# A nanobody against a bacterial DUF2188 protein

A leucine on a helix of this bacterial DUF2188 domain-containing protein meets three aromatic side chains of the starting nanobody. All structures and binding effects here are predictions, drawn from assessing computer-built interfaces.

Target: MNRKVYDIAKGHDGEWKGTLRGASRPSVSAPTKAQALERTVEIAKNASLSQVVIHKENGVIQNERTYGADPRRFPG

Starting nanobody: QVQLQESGGGLVQPGGSLRLSCAASGDISRFFLLGWYRQSPGKQRELVATIDNDGETDHVYSVKGRFTISRENAKNAWYLQMNSLKPEDTGVYYCHAWDYDFRSSWGQGTQVTVSS

Numbering is sequential along each chain. That leucine, target L37, touches binder F32, W98 and F102. Each trial alters the template, the best design so far.

## The lysines and the hydrophobic patch

Problem: What do D54→N in CDR2 and R103→Y in CDR3 do?

Solution: They are expected to reduce affinity, and no reliable pose emerges. Neutral asparagine cannot keep D54's salt bridge to target K56, a plausible cost, while R103 has no steady contact.

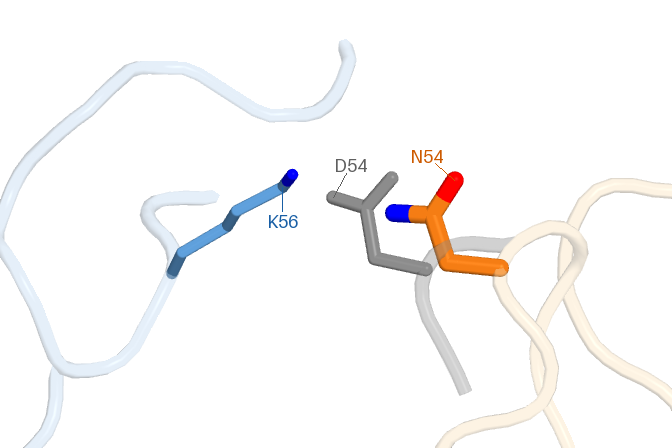
D54→N beside target K56, with the old side chain gray, the new one orange and target residues blue. In every panel, a dashed line is a polar contact in that particular model; the text goes by what most predictions agree on, which may be fewer bonds.

Problem: How about F32→N in CDR1 with D54→E?

Solution: Predicted affinity falls, and the binder's placement becomes uncertain. F32 rests against target L37, I54, Q62 and N63, which asparagine would cover poorly. Glutamate keeps the charge but lengthens it, so either substitution could contribute.

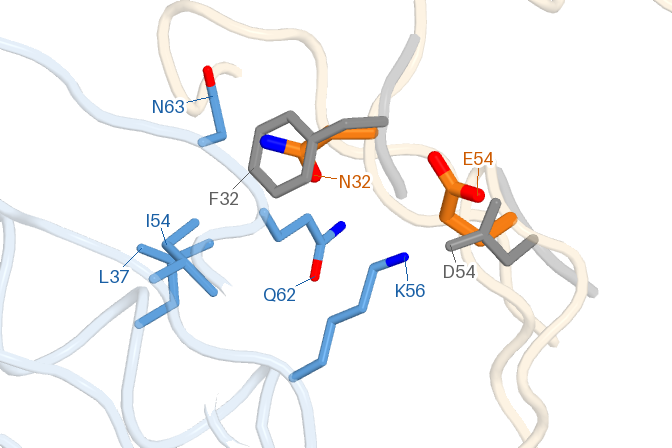
F32→N and D54→E with target L37, I54, K56, Q62 and N63.

Problem: What follows from D101→E and F102→N in CDR3?

Solution: The pair is expected to reduce affinity and yields no dependable complex. In the template, D101 makes a salt bridge and backbone hydrogen bond to target R65, while F102 lies against L37, V41, V52 and N63 through R65.

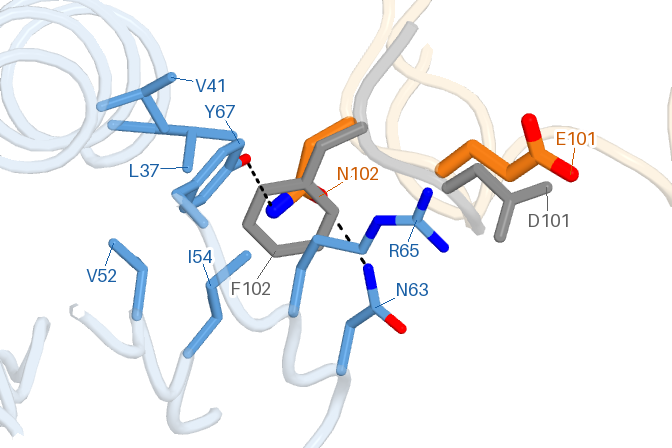
D101→E and F102→N with target L37, V41, V52 and R65.

Problem: What does Y100→M do in CDR3?

Solution: Affinity is expected to stay about level. The ring's packing against target N63 goes, but the backbone hydrogen bond remains, suggesting the ring is dispensable. Binder E56 gains contacts with target K33 and E57.

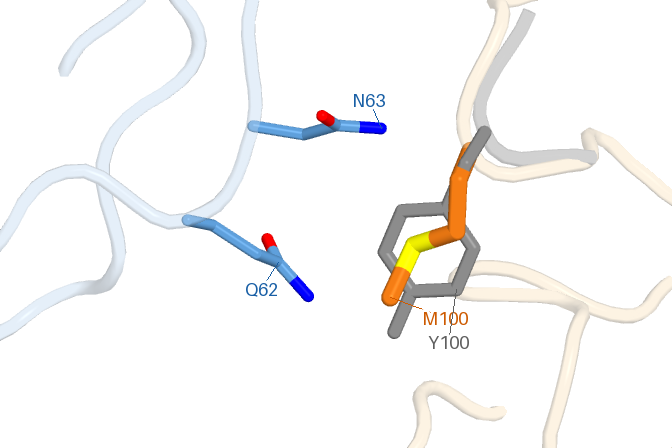
Y100→M beside target Q62 and N63.

Problem: And F102→N alone?

Solution: It is expected to reduce affinity by itself, leaving the pose unresolved. A small amide probably cannot replace a ring against the hydrophobic L37, V41 and V52 of the target.

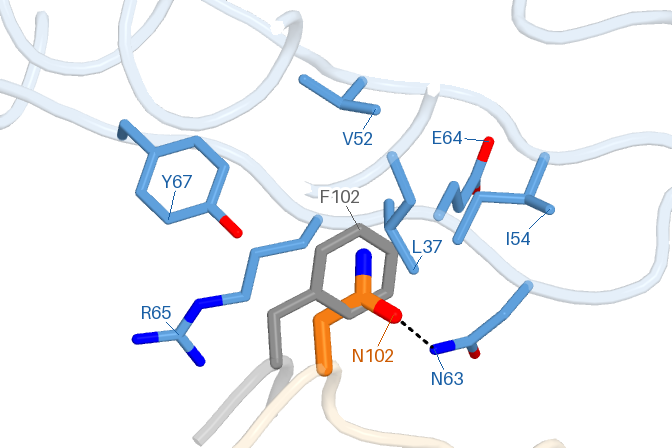
F102→N with target L37, V52, N63 and R65.

## Around the start of the helix

Problem: How does D58→S in CDR2 fare with R103→K?

Solution: Modelled affinity drops, with no trustworthy pose. D58 touches target T32, just before the helix, and R103 has no steady partner, so serine is the likelier cause.

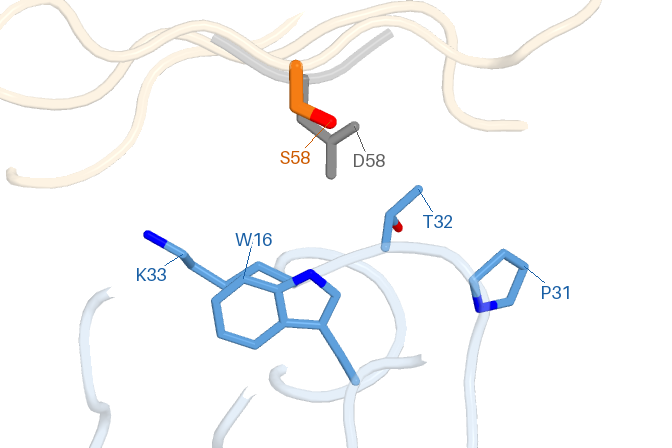
D58→S with target W16, T32 and K33.

Problem: What about D58→Y?

Solution: Reduced affinity is expected, and the model cannot place the binder reliably. The spot beside target T32 may suit a compact acid better than a bulky ring.

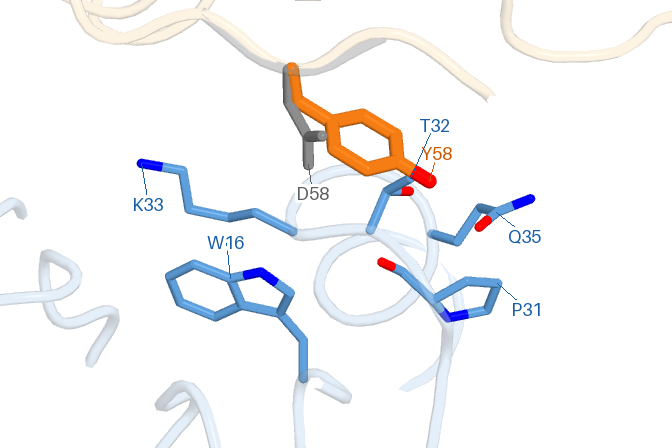
D58→Y laid onto the template's pose, with target W16, T32 and K33.

Problem: What happens with L33→F in CDR1 and Y100→H?

Solution: Predicted affinity is essentially unchanged. Binder F33 reaches target K33 and L37 as well as A34, and H100 hydrogen-bonds to N63. Losses may offset this: binder Y37 stops packing against target E38, and D101 loses its backbone bond to R65.

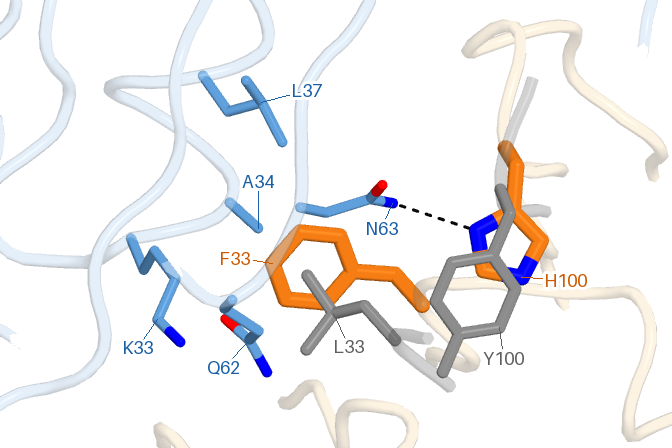
L33→F and Y100→H with target K33, A34, L37 and N63.

Problem: What comes of L33→Q with T50→P in CDR2?

Solution: They are expected to reduce affinity, and no clear pose forms. L33 leans on target A34, which T50 only grazes. Glutamine adds polarity there and proline may distort the binder's strand, but their effects cannot be separated.

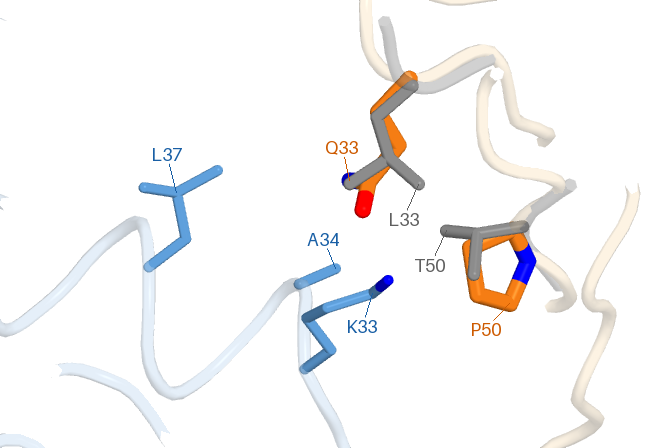
L33→Q and T50→P laid onto the template's pose, with target K33, A34 and L37.

Problem: How do F32→G and D101→N fare?

Solution: The prediction is lower affinity, with an unsettled pose. Glycine removes the side chain covering target L37 and I54, and asparagine removes the charge facing R65. Either might matter.

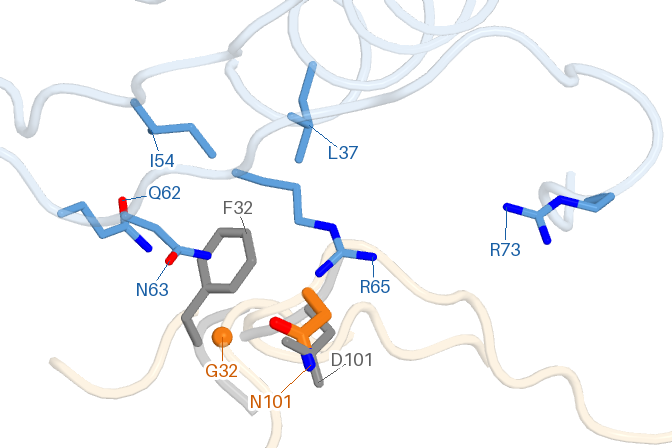
F32→G and D101→N with target L37, I54 and R65.

Problem: What does T50→N do?

Solution: It is expected to enhance affinity and joins the template. Where threonine grazes target A34, asparagine packs against it and hydrogen-bonds to the backbone of K33 and A34. A helix's first turn has unpaired backbone NH groups, which may explain the fit.

Binder D58 gains a hydrogen bond to target W16, while L33 and D54 gain packing against K33 and K56, respectively. D101 loses both bonds to R65.

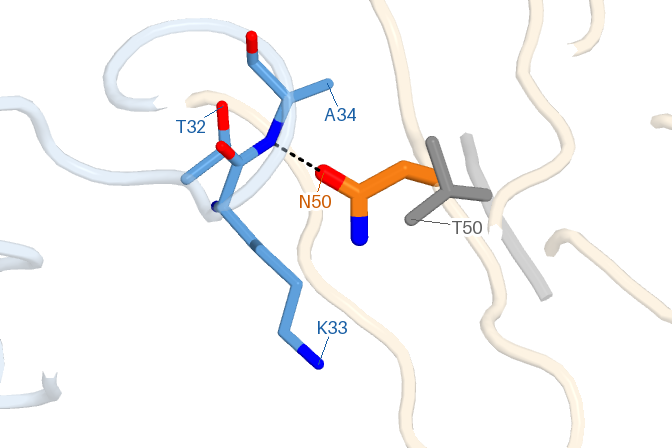
T50→N with target T32, K33 and A34.

## The polar contacts and neighboring strand

Problem: What is the effect of D54→V with D101→Y?

Solution: They are expected to reduce affinity sharply, leaving no credible pose. D101 now hardly reaches target R65, so suspicion falls more on losing D54's salt bridge to K56.

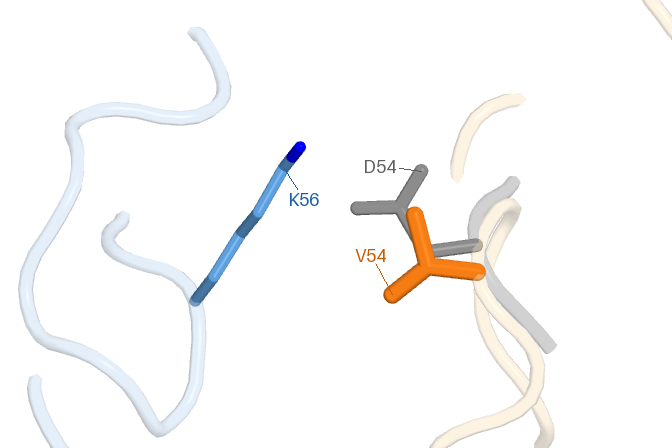
D54→V beside target K56.

Problem: And D58→L?

Solution: Predicted affinity falls steeply, and placement is unreliable. Although near the like-charged target E57, D58 hydrogen-bonds to W16 and the K33 backbone. Leucine is similar in shape, but its side chain can make neither bond.

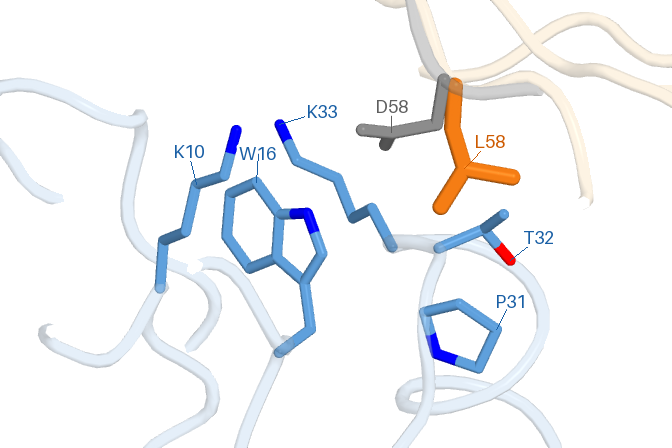
D58→L laid onto the template's pose, with target W16, T32 and K33.

Problem: What do N53→P in CDR2 and Y100→N bring?

Solution: Enhanced affinity is expected, and both enter the template. N100 keeps the backbone bond to target N63 and adds a side-chain one in place of ring packing. P53 gives up a hydrogen bond to Q62 but may stiffen its loop, and F32 stops touching N63. Neither substitution can be credited alone.

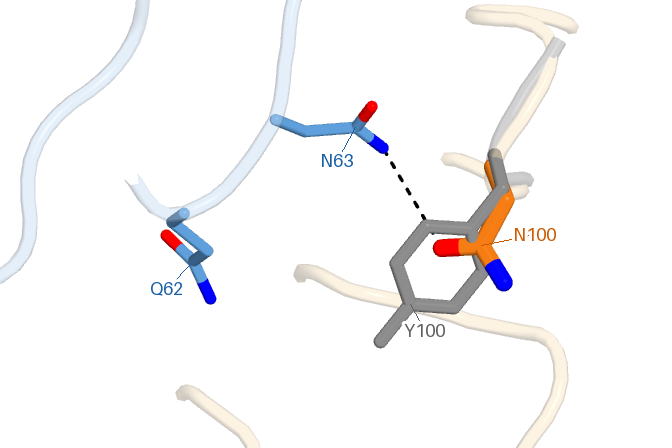
Y100→N beside target Q62 and N63.

Problem: How do F32→M and L34→M in CDR1 fare?

Solution: Together they are expected to enhance affinity, and the template takes both. M32 keeps the L37 contact and backbone bond to Q62, trading packing against target I54 and Q62 for N63. Position 34 has no steady contact before or after. Binder W98 gains target V41, while N100 loses its backbone bond. These mixed changes do not clearly explain the gain.

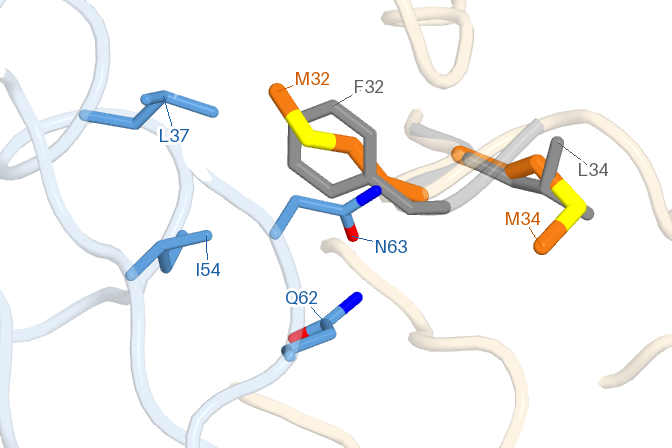
F32→M and L34→M with target L37, I54, Q62 and N63.

## The helix face and its rim

Problem: What happens on reverting N50→T?

Solution: The reversal is expected to reduce affinity greatly. The bonds to the target's K33 and A34 backbone vanish, as does D58's bond to W16. N50 thus seems to support its neighbor as well as gripping the helix.

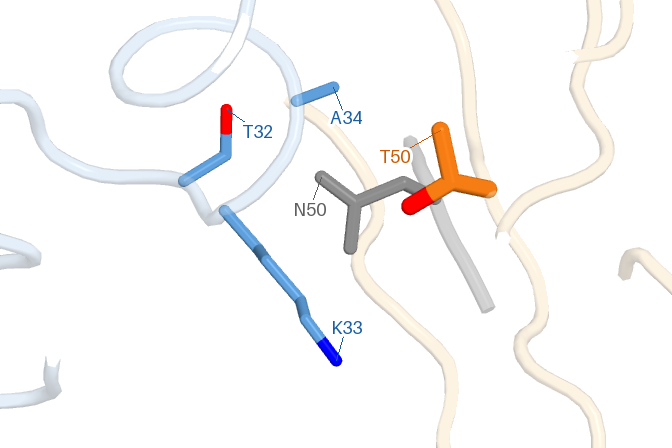
N50→T with target T32, K33 and A34.

Problem: What about L33→N with D101→R?

Solution: A large loss of affinity is predicted, without a convincing pose. Asparagine replaces hydrophobic packing against target K33 and A34. Arginine puts a positive charge near R65, to which D101 again makes a backbone bond. Both are plausible causes.

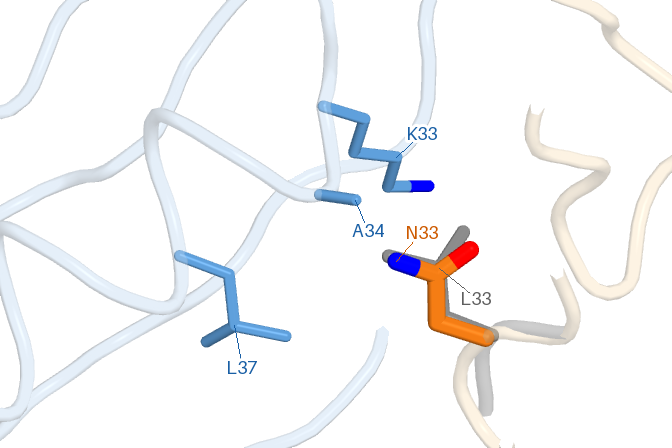
L33→N laid onto the template's pose, with target K33, A34 and L37.

Problem: What does D54→P do?

Solution: It is expected to reduce affinity substantially. Proline still touches target K56 but loses the salt bridge, suggesting that contact alone is insufficient, though its rigid backbone may also matter.

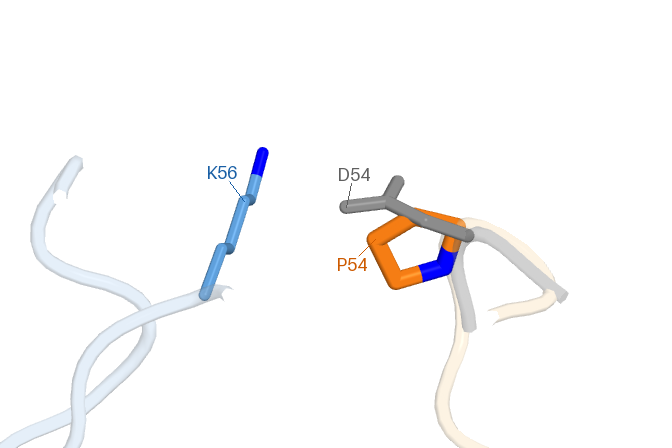
D54→P beside target K56.

Problem: How do D58→N and W98→M in CDR3 fare?

Solution: Modelled affinity is much lower, and the pose is undetermined. Asparagine removes the charge near target W16 and K33, while methionine offers less surface than tryptophan to L37, E38 and V41. The blame cannot be divided.

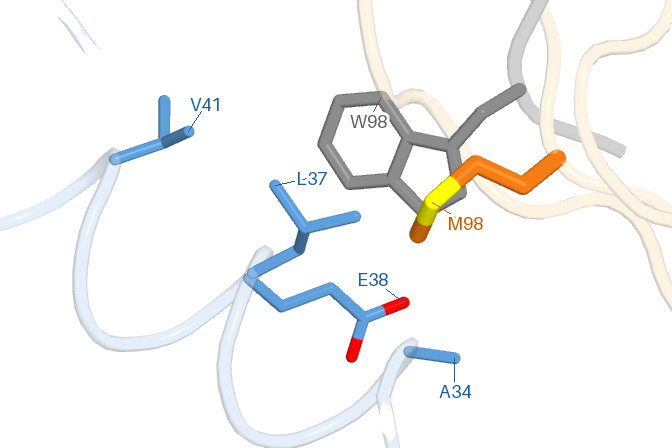
W98→M with target A34, L37, E38 and V41.

## What the target wants

The best design carries F32→M, L34→M, T50→N, N53→P and Y100→N. It has a confidently modelled interface and far higher expected affinity than the start.

Final nanobody: QVQLQESGGGLVQPGGSLRLSCAASGDISRFMLMGWYRQSPGKQRELVANIDPDGETDHVYSVKGRFTISRENAKNAWYLQMNSLKPEDTGVYYCHAWDNDFRSSWGQGTQVTVSS

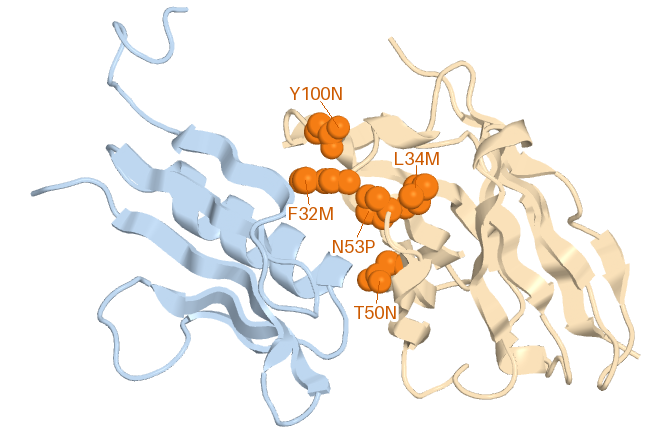
The final complex, with target pale blue, binder pale orange and side chains differing from the start as orange spheres.

The predictions favor hydrophobic cover around target L37 and V41, supplied by binder F102, W98 and M32, with L33 and framework L47 around A34. At the start of the helix they favor N50, bonding to the backbone, and D58, reaching both that backbone and W16. Binder D52 and D54 pair with target K33 and K56, though D52 is untested.

Position 100 is more forgiving: it accepts several side chains while staying bonded to target N63, and D101's salt bridge to R65 appears dispensable. The predictions argue against asparagine at 102, threonine at 50 and replacing the aspartates at 54 or 58. Small or polar residues at 32 and 33 also look unfavorable, though that evidence comes only from paired substitutions.